# Mutating a nanobody against a Hyphomicrobiales DUF2218 protein

The target was a DUF2218 domain-containing protein from Hyphomicrobiales.

Target sequence, possibly a single domain: MIKARTTVATPAASKYLQQLCKHFAHKAPATFDTKQGRVEFPFGLCELEARDNELAISCDSPDDLSMSKMQGVVGGHLERFAWREKLQVRWDQVHWDSGSDA

Starting nanobody, numbered sequentially along the chain: QVQLVESGGGLVQAGGSLTLSCVASGRTDSDYNMGWFRQAPGKEREFVAAIEWGGYLTNYADSVKGRFTISRDDAKNTVYLQMNSLKPEETAVYYCAAGDILSDPVVLEKYDYWGQGTQVTVSS

The two are predicted to dock like this:
Amino acid sequence: MIKARTTVATPAASKYLQQLCKHFAHKAPATFDTKQGRVEFPFGLCELEARDNELAISCDSPDDLSMSKMQGVVGGHLERFAWREKLQVRWDQVHWDSGSDA
Amino acid sequence: QVQLVESGGGLVQAGGSLTLSCVASGRTDSDYNMGWFRQAPGKEREFVAAIEWGGYLTNYADSVKGRFTISRDDAKNTVYLQMNSLKPEETAVYYCAAGDILSDPVVLEKYDYWGQGTQVTVSS
Repeated sequence: MIKARTTVATPAASKYLQQLCKHFAHKAPATFDTKQGRVEFPFGLCELEARDNELAISCDSPDDLSMSKMQGVVGGHLERFAWREKLQVRWDQVHWDSGSDA
Repeated sequence: QVQLVESGGGLVQAGGSLTLSCVASGRTDSDYNMGWFRQAPGKEREFVAAIEWGGYLTNYADSVKGRFTISRDDAKNTVYLQMNSLKPEETAVYYCAAGDILSDPVVLEKYDYWGQGTQVTVSS
């Protein structure tokens, strides 16, 4: 199991969370409100939390290829939706099977 | 509905190069993986190359790795296949295809939209 996280500074976190979840709800099981979101992709689980000044995204995937797909799909869409802010998504990847506290 | 139109096919000598293009039109705001497939006379259509939405991941059939390069230009809604060191057995009709972003990009049956194809003929 591979885990990755990103936090993106933005005053519009809830807006982007809802845009992301609405977009993918047509393609995959998704639940969300103005503060939290969850999308179940074929390549893993994506969870989102809108905070006052940041959007937090946590992803779980079964392997490296699936995680590459997850980061590309989720990160790429966030960057496209937030093009006016010129947001860049940077992921912190944690290899779960190493067995220690992240 | 997405429409795909291939171009760039033609006759080339073995060892030569060609660049294929595929222009997408219609509902191009949807998220698609893009692929190239080919069908030689009397054979089944086979996977050649794919580029996933966003350009982050590419896939190649073993027979073309190192010689073919797939790329995309989203501003032009165009995907390219650069084919180098062409061999006579690569003579085929080459098809562009579009499939859902969440589908496996190397699986022919996962592609929903297809172009009409462009002929590539490699002479010895």

All structures and effects on binding described here are computed estimates, presumably reasonable but never measured.

1. The first round tested L102Y in the binder's CDR3, and the predicted effect was strongly negative. Leu102 had rested against target Lys27, Phe41, Pro42 and Phe43, whereas the tyrosine variant could not be placed reliably on the target. This largely nonpolar patch may have had no room for a bigger ring with a polar hydroxyl. The starting design remained the incumbent.

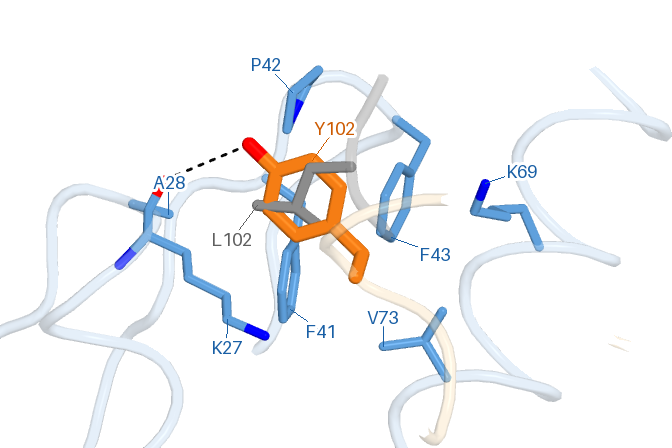
L102Y is shown with target Lys27, Ala28, Phe41, Pro42, Phe43, Lys69 and Val73, with the old side chain gray, the new one orange and target residues blue. These views use one predicted model apiece and draw its polar contacts as dashes; the text follows the consensus of the predictions, so the two can differ.

2. L57I in CDR2 and I101V in CDR3 together outperformed the incumbent in silico. Ile57 kept the leucine's contacts with target Ser68 and Lys69 and also reached Leu65. Ile101 had lain against target Lys27 and Val73, while the shorter valine only grazed these and Phe24. Binder Leu102 gained contact with target Phe24, and binder Tyr56 lost target Gly72. Trimming position 101 may have let its neighbour settle deeper, but neither mutation was isolated. Both were carried forward.

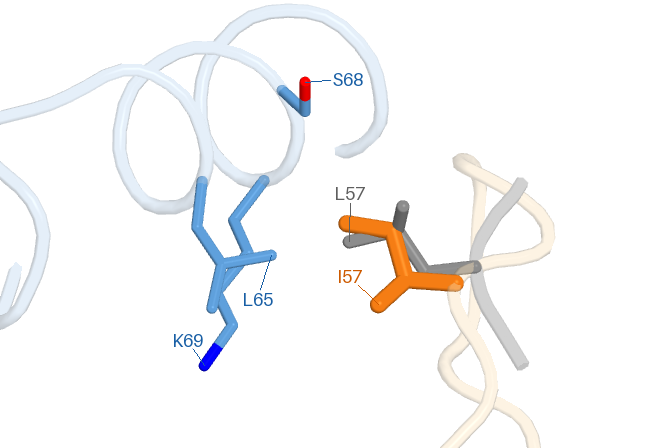
L57I is shown with target Leu65, Ser68 and Lys69.

3. E52D with L102F was predicted to impair binding severely, and the pair was dropped. Binder Glu52 had formed a salt bridge with target Lys69, and Leu102 had occupied the patch around target Phe24, Phe41 and Phe43. No dependable binding arrangement emerged for the variant. The shorter acid may have fallen short of the lysine, or the rigid ring may have fitted the patch poorly.

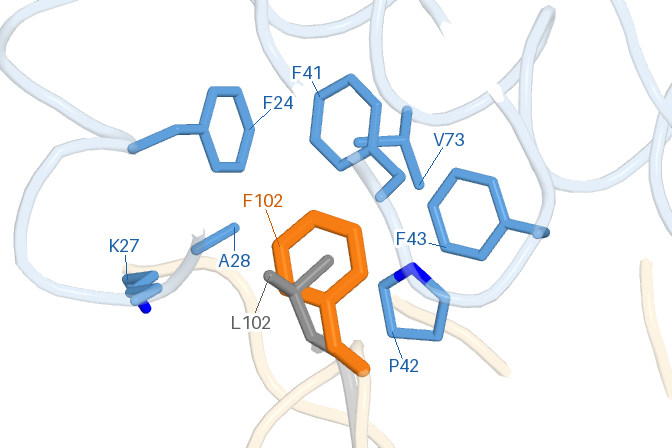
L102F, laid onto the earlier design's pose, is shown with target Phe24, Lys27, Ala28, Phe41, Pro42, Phe43 and Val73.

4. The next round combined S30K and D100L, which underperformed by a wide margin in silico. Binder Ser30 had only brushed target Arg80, but Asp100 had made a salt bridge with target Lys27. The variant's position on the target was uncertain. Placing a positive charge near arginine and removing a lysine's acidic partner were both plausible causes, and neither mutation was kept.

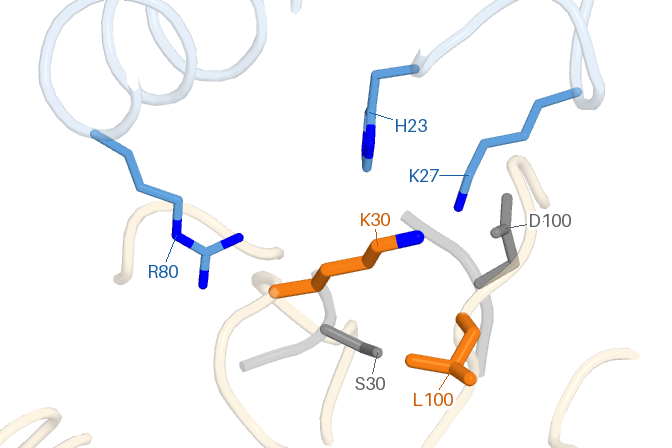
D100L and S30K, laid onto the earlier design's pose, are shown with target His23, Lys27 and Arg80.

5. D31G and I57V were predicted to be very harmful together and were discarded. Asp31 in CDR1 had hydrogen-bonded to target His23 and His77 and paired with Lys27, while binder Ile57 had covered target Leu65, Ser68 and Lys69. The variant gave no trustworthy complex. Glycine has no side chain to replace those polar bonds, making it the likelier cause, although the smaller valine could have contributed.

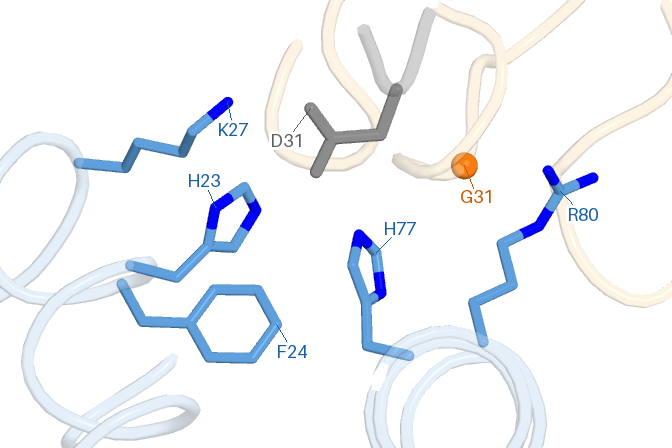
D31G is shown with target His23, Phe24, Lys27, His77 and Arg80.

6. G99V in CDR3 was predicted to be harmless, leaving the design about level with the incumbent. Neither glycine nor valine touched the target consistently. A salt bridge appeared between binder Asp31 and target Arg80, but it brought no evident advantage, and the incumbent was retained.

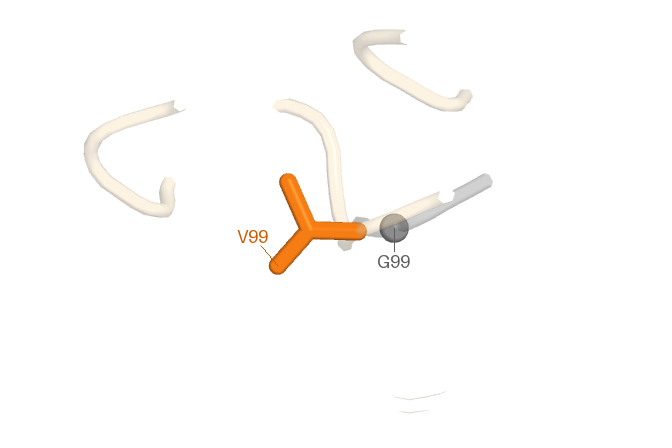
G99V is shown with no target residue close enough to be drawn.

7. When G54A in CDR2 accompanied G99V, the predicted effect was positive. Gly54 had made only glancing contact with target Gly72, whereas Ala54 sat against it; position 99 still had no lasting contact. A glycine in a helix leaves an exposed spot that a methyl group can cover. Since G99V alone had been neutral, the gain probably came from alanine, by itself or in concert with the valine. Both mutations entered the incumbent.

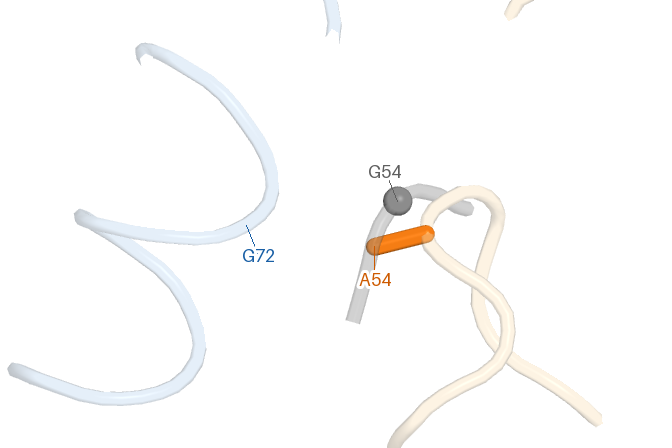
G54A is shown with target Gly72.

8. D31Y greatly underperformed the incumbent in silico and was rejected. Aspartate had linked the binder to target His23, Lys27 and His77, and with tyrosine the complex could not be modelled with confidence. Both a tiny and a bulky replacement had now fared badly, which suggested that this site needed the compact, charged carboxylate.

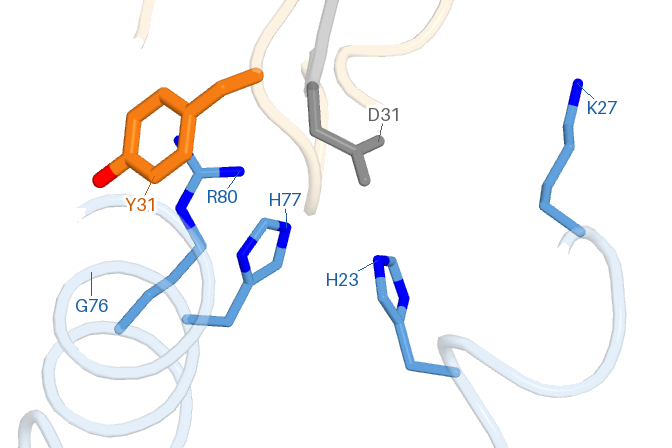
D31Y is shown with target His23, Lys27, Gly76, His77 and Arg80.

9. For E52G, the predicted effect was strongly negative. Glutamate had lain along target Lys69 and paired with its charge, while glycine made no persistent contact. Binder Ala54 also lost target Gly72, Ile57 lost target Ser68, and Asp31 lost its salt bridge to target Lys27. These wider losses implied that Glu52 helped to position the binder, and it stayed in the incumbent.

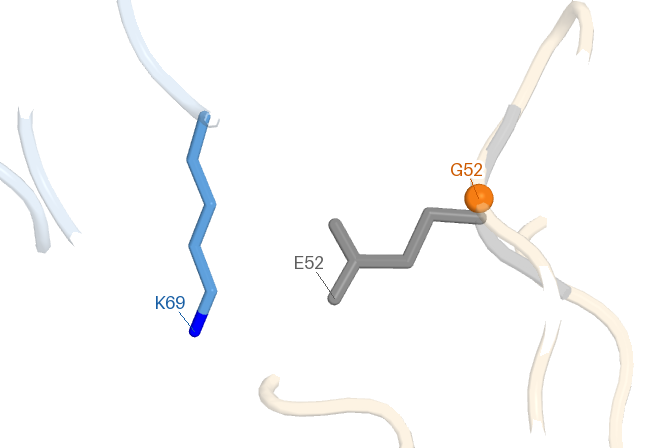
E52G is shown with target Lys69.

10. D100Y was predicted to impair binding greatly and was not adopted. It removed the binder acid that had paired with target Lys27, and no reliable placement was found. As with leucine in round 4, an uncharged side chain could not supply the salt bridge. This time no second mutation clouded the inference that Asp100 mattered.

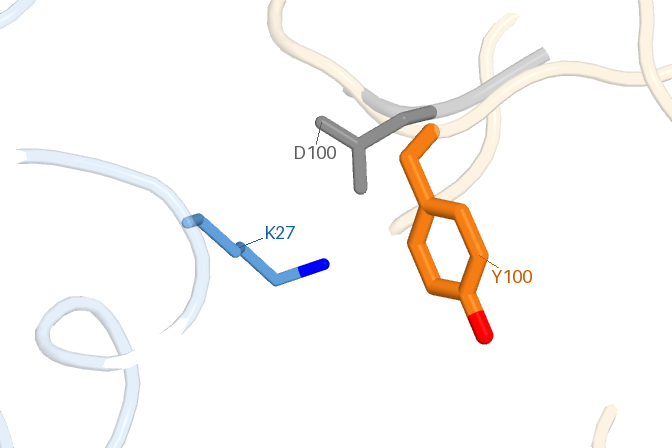
D100Y, laid onto the earlier design's pose, is shown with target Lys27.

11. I57L and V101I, which reversed round 2, were predicted to be very harmful. Ile57 had fitted against target Ser68 and Lys69, whereas leucine only skimmed these and Leu65. Ile101 pressed on target Lys27 and Val73, where valine had just brushed Val73. Closer contact at position 101 therefore either failed to offset looser packing at 57 or was itself unfavorable. The incumbent kept Ile57 and Val101.

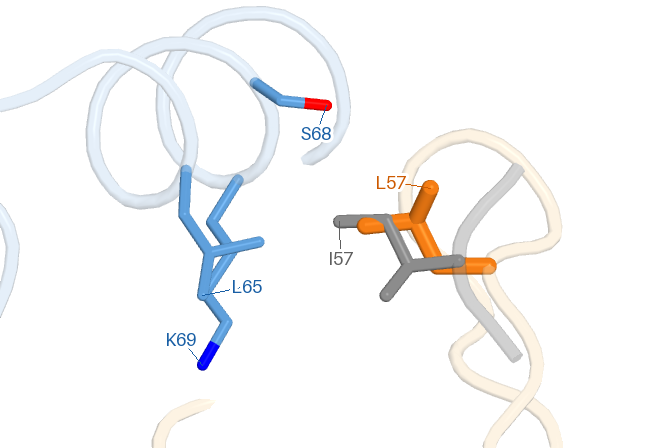
I57L is shown with target Leu65, Ser68 and Lys69.

12. Y56G in CDR2 was predicted to improve binding and became part of the incumbent. Neither the tyrosine, at this stage, nor the glycine engaged the target steadily, so the contacts did not explain the gain. Glycine may have eased the loop's conformation between binder Ala54 and Ile57.

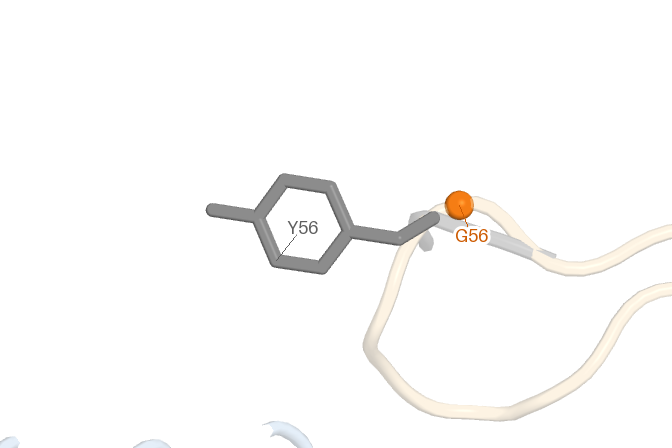
Y56G is shown with no target residue near enough to be drawn.

13. The CDR3 pair V101M and V106G underperformed in silico and was set aside. Val101 had lightly touched target Val73, while methionine reached Phe24, Lys27, Val73 and His77. Position 106 had no stable contact in either form. Binder Trp53 gained target Val73, and Asp31 leaned on target Lys27 but switched its salt bridge from that lysine to Arg80. Binder Leu102 lost target Phe24. Methionine may have won its contacts at the expense of better ones, although an effect of Gly106 could not be excluded.

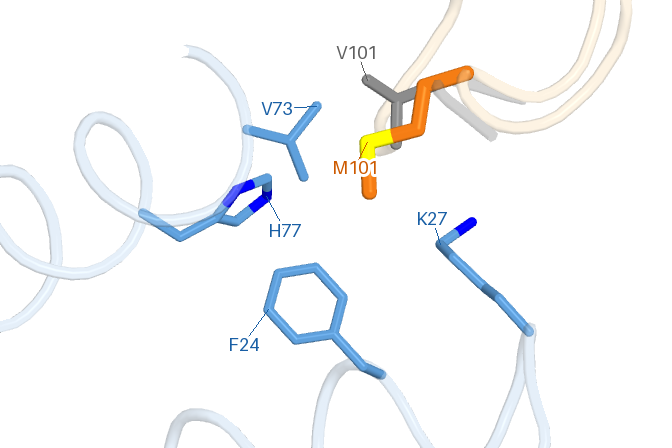
V101M is shown with target Phe24, Lys27, Val73 and His77.

14. D29S with L102M had a strongly negative predicted effect. Asp29 in CDR1 had made a backbone hydrogen bond to target Arg80, which serine did not maintain. Met102 retained target Lys27, Phe41, Pro42 and Phe43 but lost Phe24, perhaps because an unbranched chain filled the patch differently. Either loss could have been responsible, and the incumbent stood.

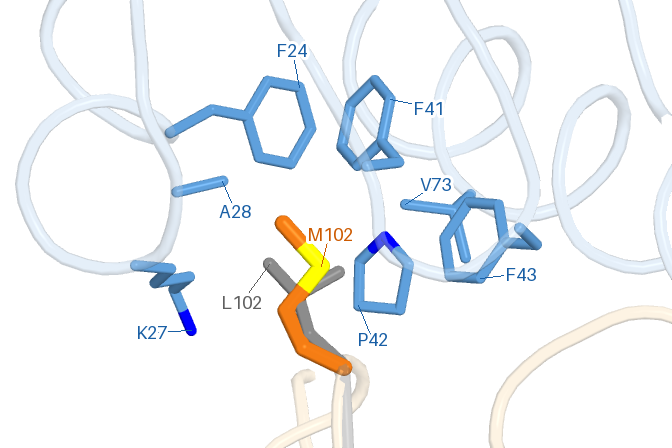
L102M is shown with target Phe24, Lys27, Ala28, Phe41, Pro42, Phe43 and Val73.

15. E52K was predicted to be highly harmful and was discarded. The binder's salt bridge partner for target Lys69 became a like charge, and the binding geometry was left unresolved. Repulsion was plausible, but the glycine in round 9 suggested that losing the glutamate was damaging enough by itself.

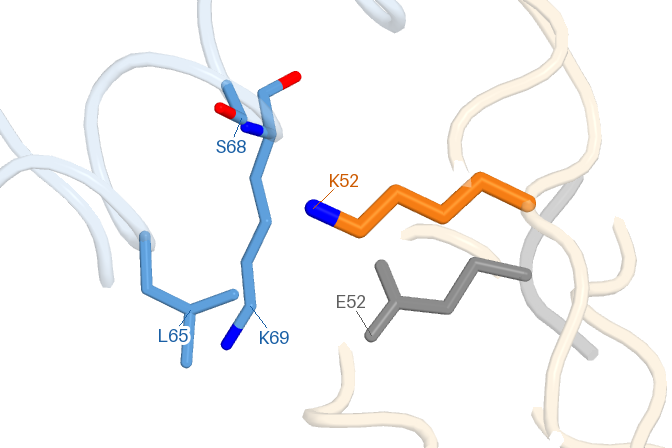
E52K is shown with target Leu65, Ser68 and Lys69.

16. In CDR1, T28E and D29W together underperformed the incumbent badly in silico. Thr28 had lacked a regular partner, and Glu28 formed a salt bridge with target Arg80. However, Trp29 gave up the backbone hydrogen bond to that arginine without finding another contact, and binder Asp31 no longer nestled against target His77. The new charge pair apparently did not compensate, and neither mutation was retained.

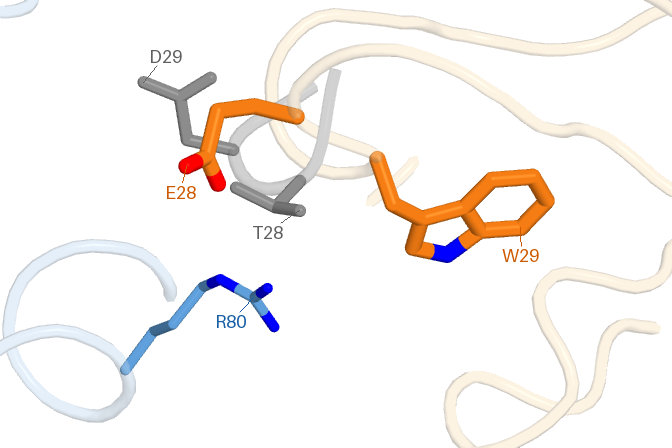
T28E and D29W are shown with target Arg80, with the old binder laid onto the new pose.

17. A54G with I57L, restoring two starting residues in CDR2, was predicted to impair binding and was not kept. Gly54 only grazed target Gly72, which alanine had covered, and Leu57 held target Lys69 but lost Ser68. The result agreed with rounds 7 and 11 in favoring a close fit along this helix, though it did not separate the two mutations.

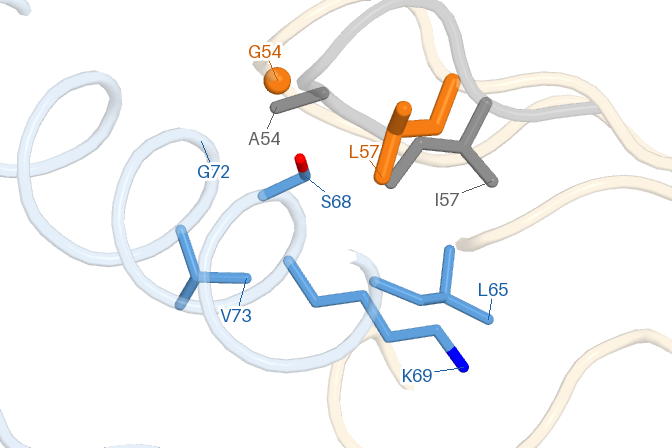
I57L and A54G are shown with target Leu65, Ser68, Lys69, Gly72 and Val73.

18. D29W alone had a strongly negative predicted effect and was rejected. The backbone hydrogen bond to target Arg80 disappeared again, as did the packing of binder Asp31 against target His77. Tryptophan was thus sufficient to reproduce the damage of round 16. Because the small serine had also lost that bond, Asp29 probably supported a particular CDR1 shape, and bulk alone was an unlikely explanation.

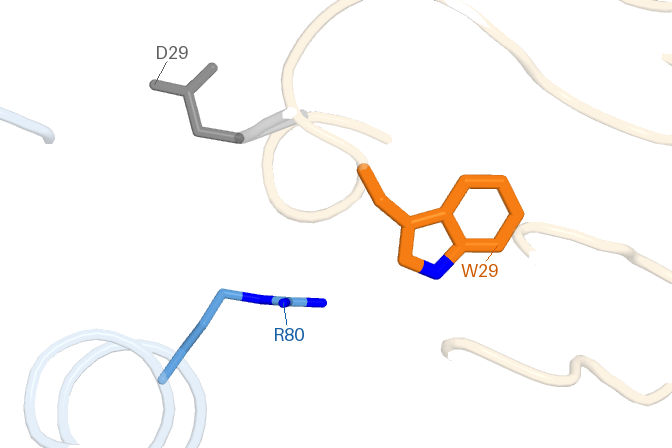
D29W is shown with target Arg80, with the old binder laid onto the new pose.

The best design was the incumbent from round 12, carrying G54A, Y56G, L57I, G99V and I101V. It far outperformed the starting nanobody in silico, and its interface was predicted with confidence.

Final sequence: QVQLVESGGGLVQAGGSLTLSCVASGRTDSDYNMGWFRQAPGKEREFVAAIEWAGGITNYADSVKGRFTISRDDAKNTVYLQMNSLKPEETAVYYCAAVDVLSDPVVLEKYDYWGQGTQVTVSS

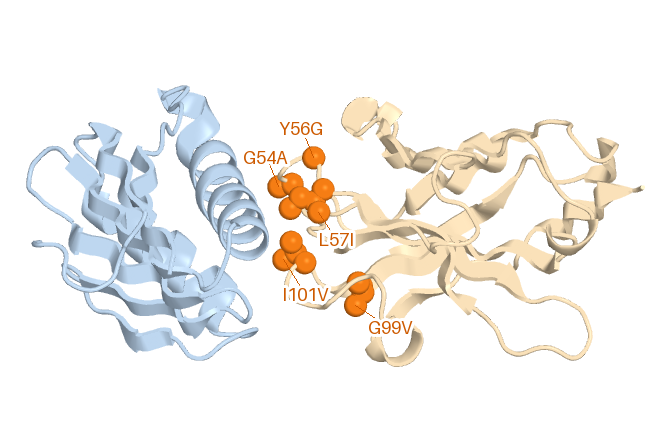
The whole final complex is shown with the target pale blue, the binder pale orange and the side chains that differ from the start as orange spheres.

Overall, the predictions favored a binder that met this target's basic and polar residues with acids. Binder Asp31 engaged target His23, Lys27 and His77, Glu52 paired with target Lys69, and Asp100 paired with target Lys27, while Asp29 made a backbone hydrogen bond to target Arg80. Each of these acids was replaced singly at least once, always at a large predicted cost.

The favored nonpolar contacts depended on fit. Binder Leu102 suited the patch of target Phe24, Lys27, Phe41, Pro42 and Phe43. Along the target's helical surface, a small Ala54 covered target Gly72 and a beta-branched Ile57 lay against target Ser68 and Lys69. Binder Trp53 rested on target Gly76 and His77 but was never varied. Glycine was preferred to tyrosine at binder position 56, and the better designs had valine at 101, although the evidence for positions 57 and 101 came only from paired mutations.

The predictions argued against removing or reversing the interface acids, placing aromatic rings at binder position 102 and, more tentatively, enlarging position 101. Extra packing or a new salt bridge was not favored when established contacts were lost along with it.